# Designing a minibinder against the bS18 alanine N-acetyltransferase

A loop tryptophan marked this site on [ribosomal protein bS18]-alanine N-acetyltransferase, lying between a group of strands and a helical surface. The starting 65-residue minibinder laid its N-terminal tail along the strands and set three helices against the surface beyond. Every structure and binding outcome here was computed, and nothing was measured.

Target sequence: MELGRFRWWHIAEVLRIEQDLFGNEMWSPAMFWNELAQRHFYVVASDGEAVLGYAGLAVSPDEAWVQNIGVRRDAQRRGIGRSLLEALLAEADRRGIKQTLLEVAVDNAPAQRLYATYDFEPVGIRRGYYQPSNTDALVMMRNA

Starting binder: MPPRRSPRVIEDEFYELYKGMSEEEARAYIRRQVREVAPDMSSEEVRELVKFLMEAYYEVLRKRQ

In silico complex, binder last:
């Protein structure tokens, strides 16, 4: 497994992962394209030519947001999500960002426990954040 | 499920980027971004991608009516 730069030609395979993981709540092709066009920090995890996962970080002067982390279903539970998160946090640190935030489904306890080990703490709830599932999001923040 | 921002938030960021542009301005901006992100893409591929991204632009604007 290698981490590398997310390039436009990765979008098609990333969309297949999005469709399998999220269905009608997936991001669109244009959303990924616009993330690259805005120069947000995006990486892919790969095994040879196969994309196993992807992640992105949007950095502003005062804070950074984890935009998306996705791992292909058959590649989960291999530490890939952790490696992707670590790459985003390293970029936030390199840029001197003091606060990094993320949103995660309130019913995803395993993910929340993982983020707690990286010093993310809950700071709020966004009710009905994911649609059409009507799932609430927990907002978590890491202070560097 | 992994952490992710909702598609609605990402669409709102998209809308904020383009809301003050004319159609001509948006197309020119999108073409420039495609050339920067994909400098080796052929002119024909760029044209088709710009067309596709303009359709997404219209869809986002329409939703905000």
């Amino acid at each position: 497994m290698e981490l590398g730069r997310f390039r436009w030609w990765h979008i098609a395979e990333v969309l297949r992962i999005e469709q399998d993981l999220f269905g009608n709540e997936m991001w669109s092709p244009a959303m990924f394209w616009n993330e690259l066009a805005q120069r947000h920090f995006y990486v892919v995890a790969s095994d040879g030519e196969a994309v196993l996962g992807y992640a992105g970080l949007a950095v502003s002067p005062d804070e950074a947001w984890v935009q998306n982390i996705g791992v292909r279903r058959d590649a989960q539970r291999r530490g890939i999500g952790r490696s992707l998160l670590e790459a985003l946090l390293a970029e936030a640190d390199r840029r001197g960002i003091k606060q990094t935030l993320l949103e995660v489904a309130v019913d995803n306890a395993p993910a929340q426990r993982l983020y707690a080990t990286y010093d993310f703490e809950p700071v709020g709830i966004r009710r009905g954040y994911y649609q059409p599932s009507n799932t609430d999001a927990l907002v978590m923040m890491r202070n560097a | 499920m992994p952490p992710r921002r909702s598609p609605r938030v990402i669409e709102d960021e998209f809308y904020e980027l383009y809301k003050g542009m004319s159609e001509e301005e948006a197309r020119a901006y999108i073409r420039r971004q495609v050339r920067e992100v994909a400098p080796d893409m052929s002119s024909e591929e760029v044209r088709e991608l710009v067309k596709f991204l303009m359709e997404a632009y219209y869809e986002v604007l329409r939703k905000r009516q």

Each round made one edit to the incumbent, the best design up to that point.

## 1. I10M

The I10M variant was predicted to be as good a binder as the incumbent. Ile10, in the binder's first helix, rested on the target's Trp27 and Met31. Methionine kept both and also reached Glu35, so a more flexible hydrophobic side chain apparently served equally well. Isoleucine stayed.

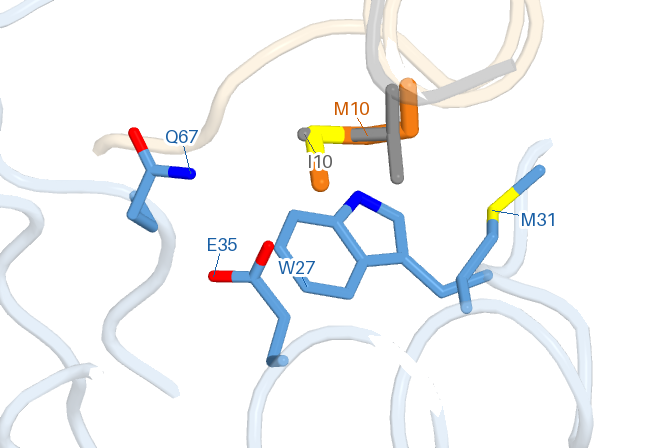
I10M beside target Trp27, Met31, Glu35 and Gln67, with the old side chain gray, the new one orange and the target's residues blue. Dashes in these pictures mark polar contacts in a single prediction; the text goes by what most predictions agree on, which may be fewer bonds.

## 2. A38G

Set against the incumbent, A38G showed inferior predicted binding. Ala38, in the loop after the binder's second helix, lay against the target's Trp8, which glycine hardly reached. Binder Glu11 also lost the target's Met31. Removing the methyl group probably cost packing and loosened the loop, and the edit was dropped.

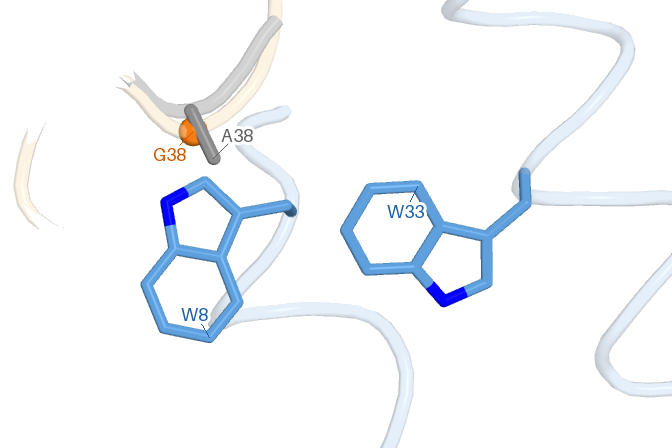
A38G with target Trp8 and Trp33.

## 3. M1S

The binder carrying M1S showed no real change in predicted affinity. Serine gave up the N-terminal methionine's contact with target Phe22 but preserved the backbone hydrogen bond to Asn108. The side chain seemed to contribute little, and the incumbent stood.

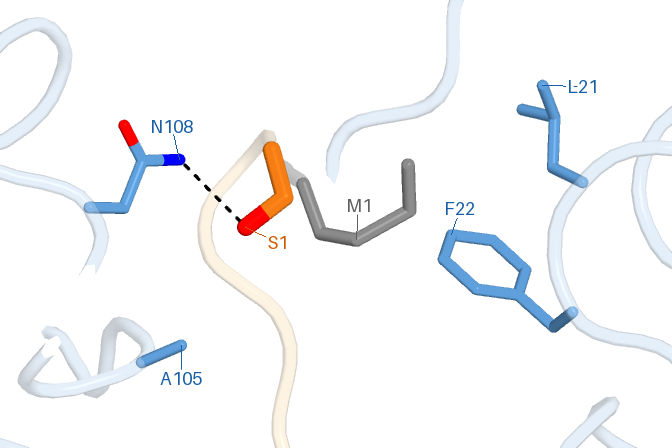
M1S with target Leu21, Phe22, Ala105 and Asn108.

## 4. R5P

All told, R5P was predicted to bind far more weakly. Arg5, in the binder's tail, formed a salt bridge with target Glu103, despite nearby Arg126, and lay along Trp65 and Gln67. Its backbone hydrogen-bonded to the target's Trp27 and Gln67.

Proline touched both of those residues and kept the Trp27 bond, but lost the salt bridge, the Trp65 contact and the backbone pairing with Gln67. Having neither a charge nor an amide hydrogen, it could have suffered on either count. It was discarded.

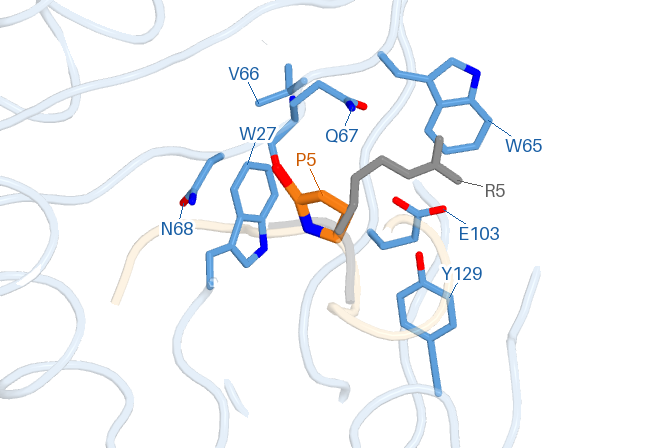
R5P with target Trp27, Trp65, Val66, Gln67, Asn68, Glu103 and Tyr129.

## 5. R5A

R5A was a much worse binder than the incumbent in the prediction. Alanine retained the backbone bonds to target Trp27 and Gln67 while losing the side-chain packing and the Glu103 salt bridge. An intact backbone was evidently not enough, which suggested that length, positive charge or both mattered here. Arginine remained.

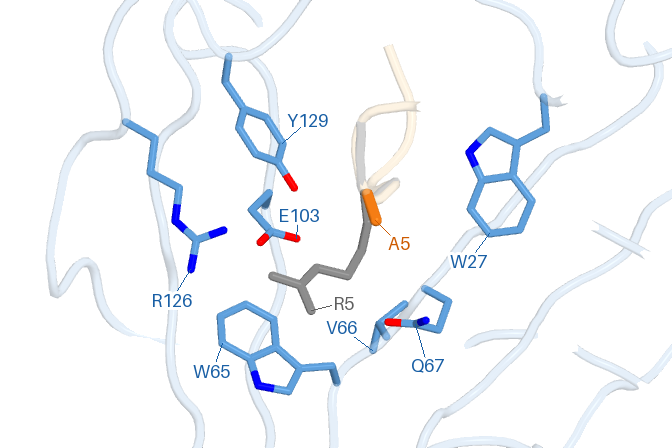
R5A with target Trp27, Trp65, Val66, Gln67, Glu103, Arg126 and Tyr129.

## 6. A56I

Compared with the incumbent, A56I had superior predicted binding. Ala56, in the binder's third helix, only grazed the target's Ala30, whereas isoleucine settled against it. The larger hydrophobic group plausibly filled the space left by that small target residue.

The tail shifted too. Binder Arg4 and Ser6 gained hydrogen bonds to target Asn68 and the Tyr129 backbone, respectively, while binder Arg5 left Trp65. Both new bonds had also appeared with R5A, so they were unlikely to explain the gain alone. A56I became the incumbent.

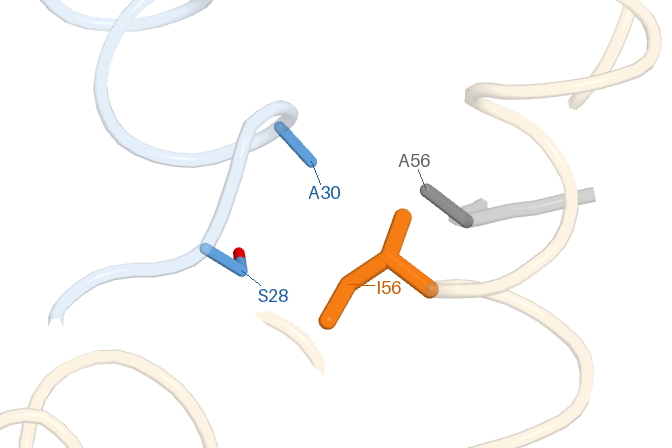
A56I with target Ser28 and Ala30.

## 7. R5K

The binder carrying R5K showed a gain in predicted affinity. In this incumbent, Arg5 lay against target Gln67 but no longer showed a steady salt bridge. Lysine lost that packing and kept the backbone bonds to Trp27 and Gln67, while binder Arg4 gained contact with target Tyr130.

These contacts did not readily explain the improvement. Lysine did preserve the length and charge missing from alanine and proline, and its slimmer tip may have fitted more easily. The edit was carried forward alongside A56I.

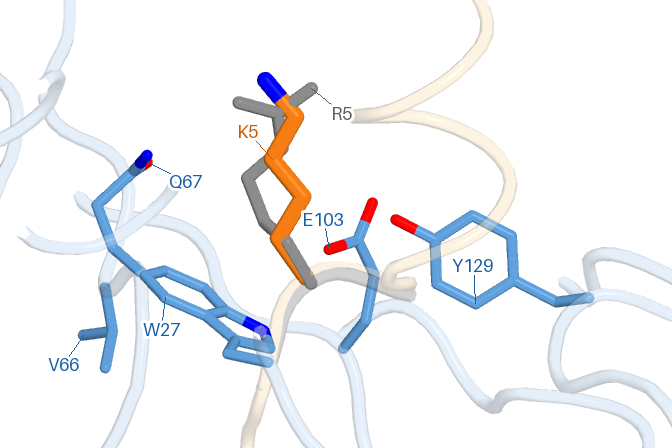
R5K with target Trp27, Val66, Gln67, Glu103 and Tyr129.

## 8. F14E

Overall, F14E was expected to bind far more weakly. Phe14, in the binder's first helix, spread its ring over the target's Ala30, Met31 and Asn34. Glutamate merely brushed the first two, probably sacrificing packing while bringing a charge to a largely nonpolar patch. The edit was rejected.

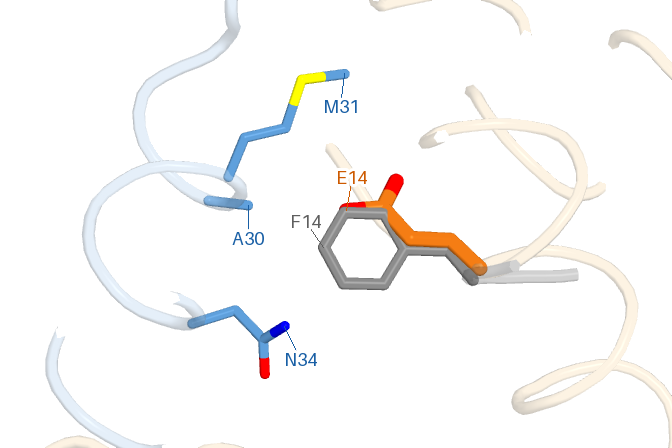
F14E with target Ala30, Met31 and Asn34.

## 9. P3A

P3A was modelled as about as good a binder as the incumbent. Pro3, in the tail, nestled among target Val66, Ile69, Leu102 and Tyr115. Alanine lost the packing against the first two, but held the backbone pairing with Ile69 and added a backbone hydrogen bond to Tyr115. That may have offset the smaller side chain. Proline was retained.

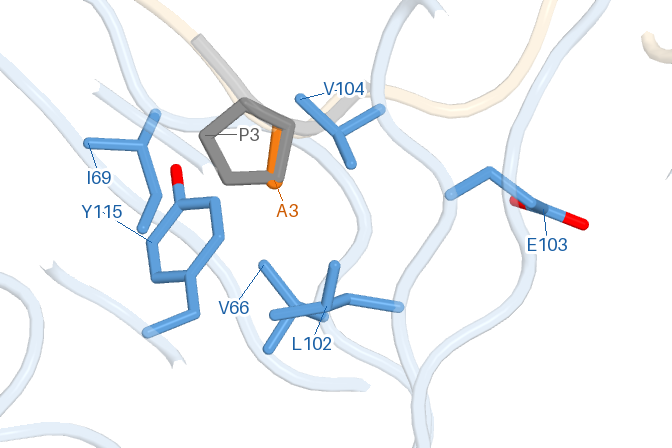
P3A with target Val66, Ile69, Leu102, Glu103, Val104 and Tyr115.

## 10. V37R

Against the incumbent, the predicted binding of V37R was greatly inferior. Val37, in the binder's second helix, fitted against the target's Trp8, Trp33, Leu36 and Ala37. Arginine hydrogen-bonded to the Leu36 backbone but lost both tryptophans and placed its charge near target Arg39. Lost hydrophobic burial and charge repulsion probably outweighed the new bond, and valine stayed.

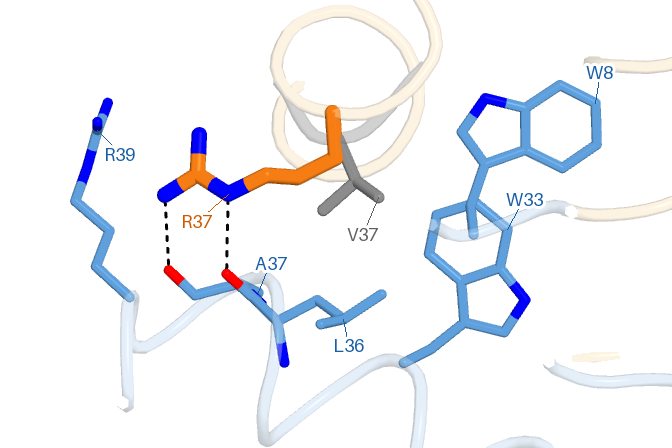
V37R with target Trp8, Trp33, Leu36, Ala37 and Arg39.

## 11. M41L

The binder carrying M41L had essentially unchanged predicted affinity. Met41, in the loop before the binder's third helix, leaned on target Trp8, and leucine did the same. Either nonpolar side chain seemed adequate against the indole ring, so the incumbent was kept.

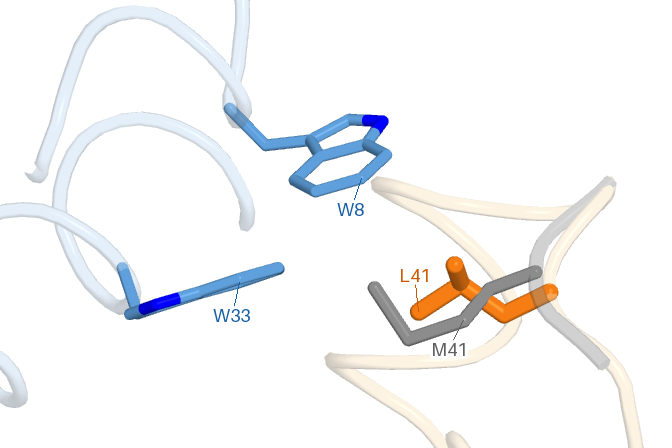
M41L with target Trp8 and Trp33.

## 12. I10S

In all, I10S was predicted to bind far more weakly. Binder Ile10 had covered the target's Trp27 and Met31, but with serine the complex could not be placed reliably, leaving no new contacts to interpret. Since methionine had been tolerated, the likely requirement was hydrophobic bulk, which a small polar residue cannot supply. The edit was discarded.

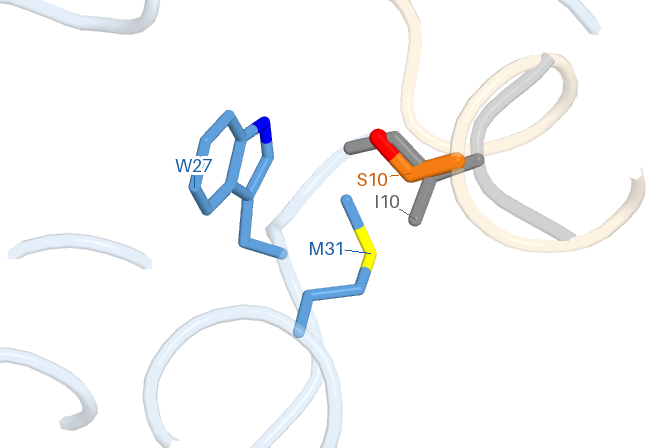
I10S with target Trp27 and Met31.

## 13. P7A

P7A was computed to bind about as well as the incumbent. Pro7, at the start of the binder's first helix, touched target Glu25, Trp27 and Met31, and alanine reached only Met31. The ring's additional contacts appeared dispensable, though the edit brought no advantage and was not adopted.

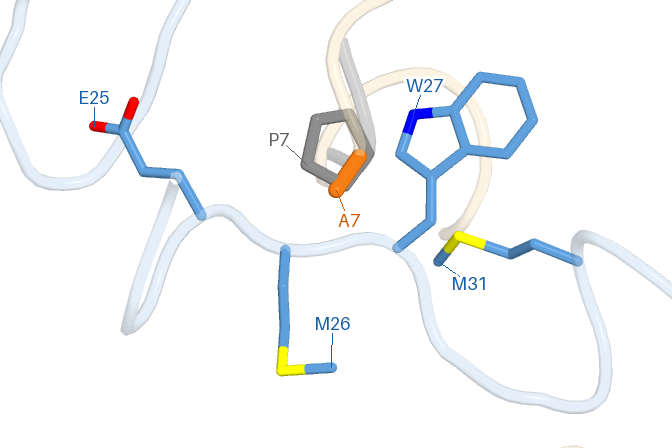
P7A with target Glu25, Met26, Trp27 and Met31.

## 14. D40E

Set beside the incumbent, D40E was indistinguishable in predicted binding. Asp40, in a binder loop, had no consistent contact with the target. The longer glutamate reached target Trp8, lying against it and forming a hydrogen bond. At this edge of the interface, such a bond may simply have replaced one to water. Aspartate remained.

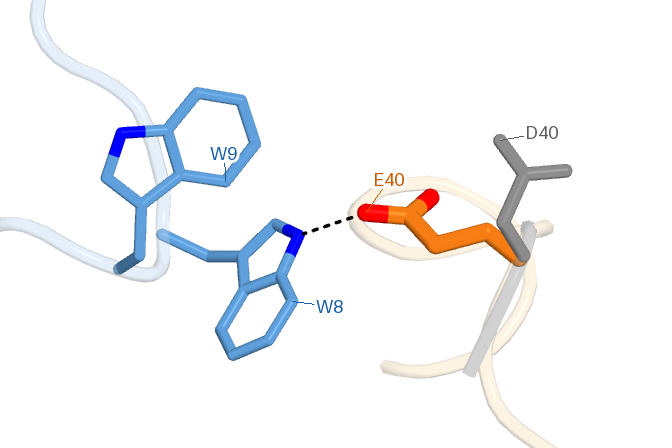
D40E with target Trp8 and Trp9.

## 15. F14L

The binder carrying F14L showed a large loss of predicted affinity. Where binder Phe14 had covered target Ala30, Met31 and Asn34, leucine only skimmed the last two. Taken with F14E, this suggested that hydrophobicity alone was insufficient and that the patch needed the reach and flat face of a ring. Phenylalanine stayed.

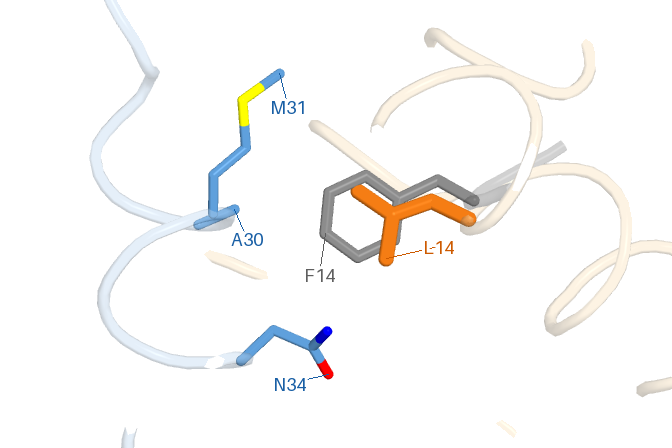
F14L with target Ala30, Met31 and Asn34.

## 16. E36Q

All told, E36Q was predicted to bind no differently. Glu36, in the binder's second helix, made only glancing contact with target Ala37. Glutamine's amide, which can donate a hydrogen bond, bonded to that residue's backbone. As with D40E, a peripheral polar contact seemed to be worth little, and the edit was left out.

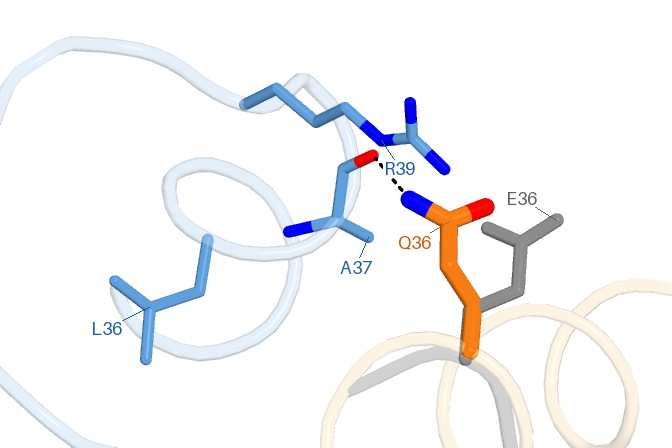
E36Q with target Leu36, Ala37 and Arg39.

## The final design and what the target wants

The best design combined A56I and R5K. It was predicted to bind far better than the starting binder, with a confidently modelled interface.

Final binder: MPPRKSPRVIEDEFYELYKGMSEEEARAYIRRQVREVAPDMSSEEVRELVKFLMEIYYEVLRKRQ

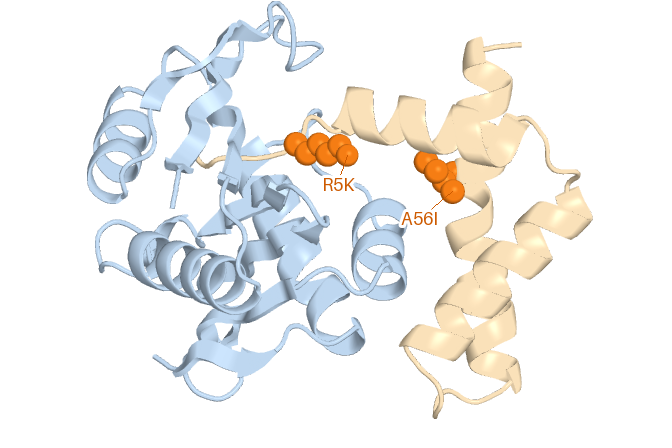
The whole final complex, with the target pale blue, the binder pale orange and the side chains changed by R5K and A56I as orange spheres.

The predictions favored an extended tail whose backbone paired with target Ile69, Glu103 and Gln67 through binder positions 3, 4 and 5. Position 5 did best with a long, positive side chain, lysine ahead of arginine. Binder Arg4 formed a salt bridge with target Glu18, although no edit tested its importance.

Across the helices, the predictions favored close nonpolar packing. The binder needed isoleucine or methionine at 10 against the target's Trp27 and Met31, and phenylalanine at 14 over Ala30, Met31 and Asn34. Valine at 37 and alanine at 38 suited target Trp8 and Trp33, while isoleucine at 56 improved on alanine against target Ala30. Binder positions 1, 3, 7 and 41 tolerated the substitutions tried, and extra hydrogen bonds from 36 and 40 brought no predicted benefit.

The changes to avoid, by these predictions, were alanine or proline at binder position 5, smaller side chains at 10, 14 or 38, and charge in the nonpolar contacts at 14 and 37, especially a positive one beside the target's Arg39.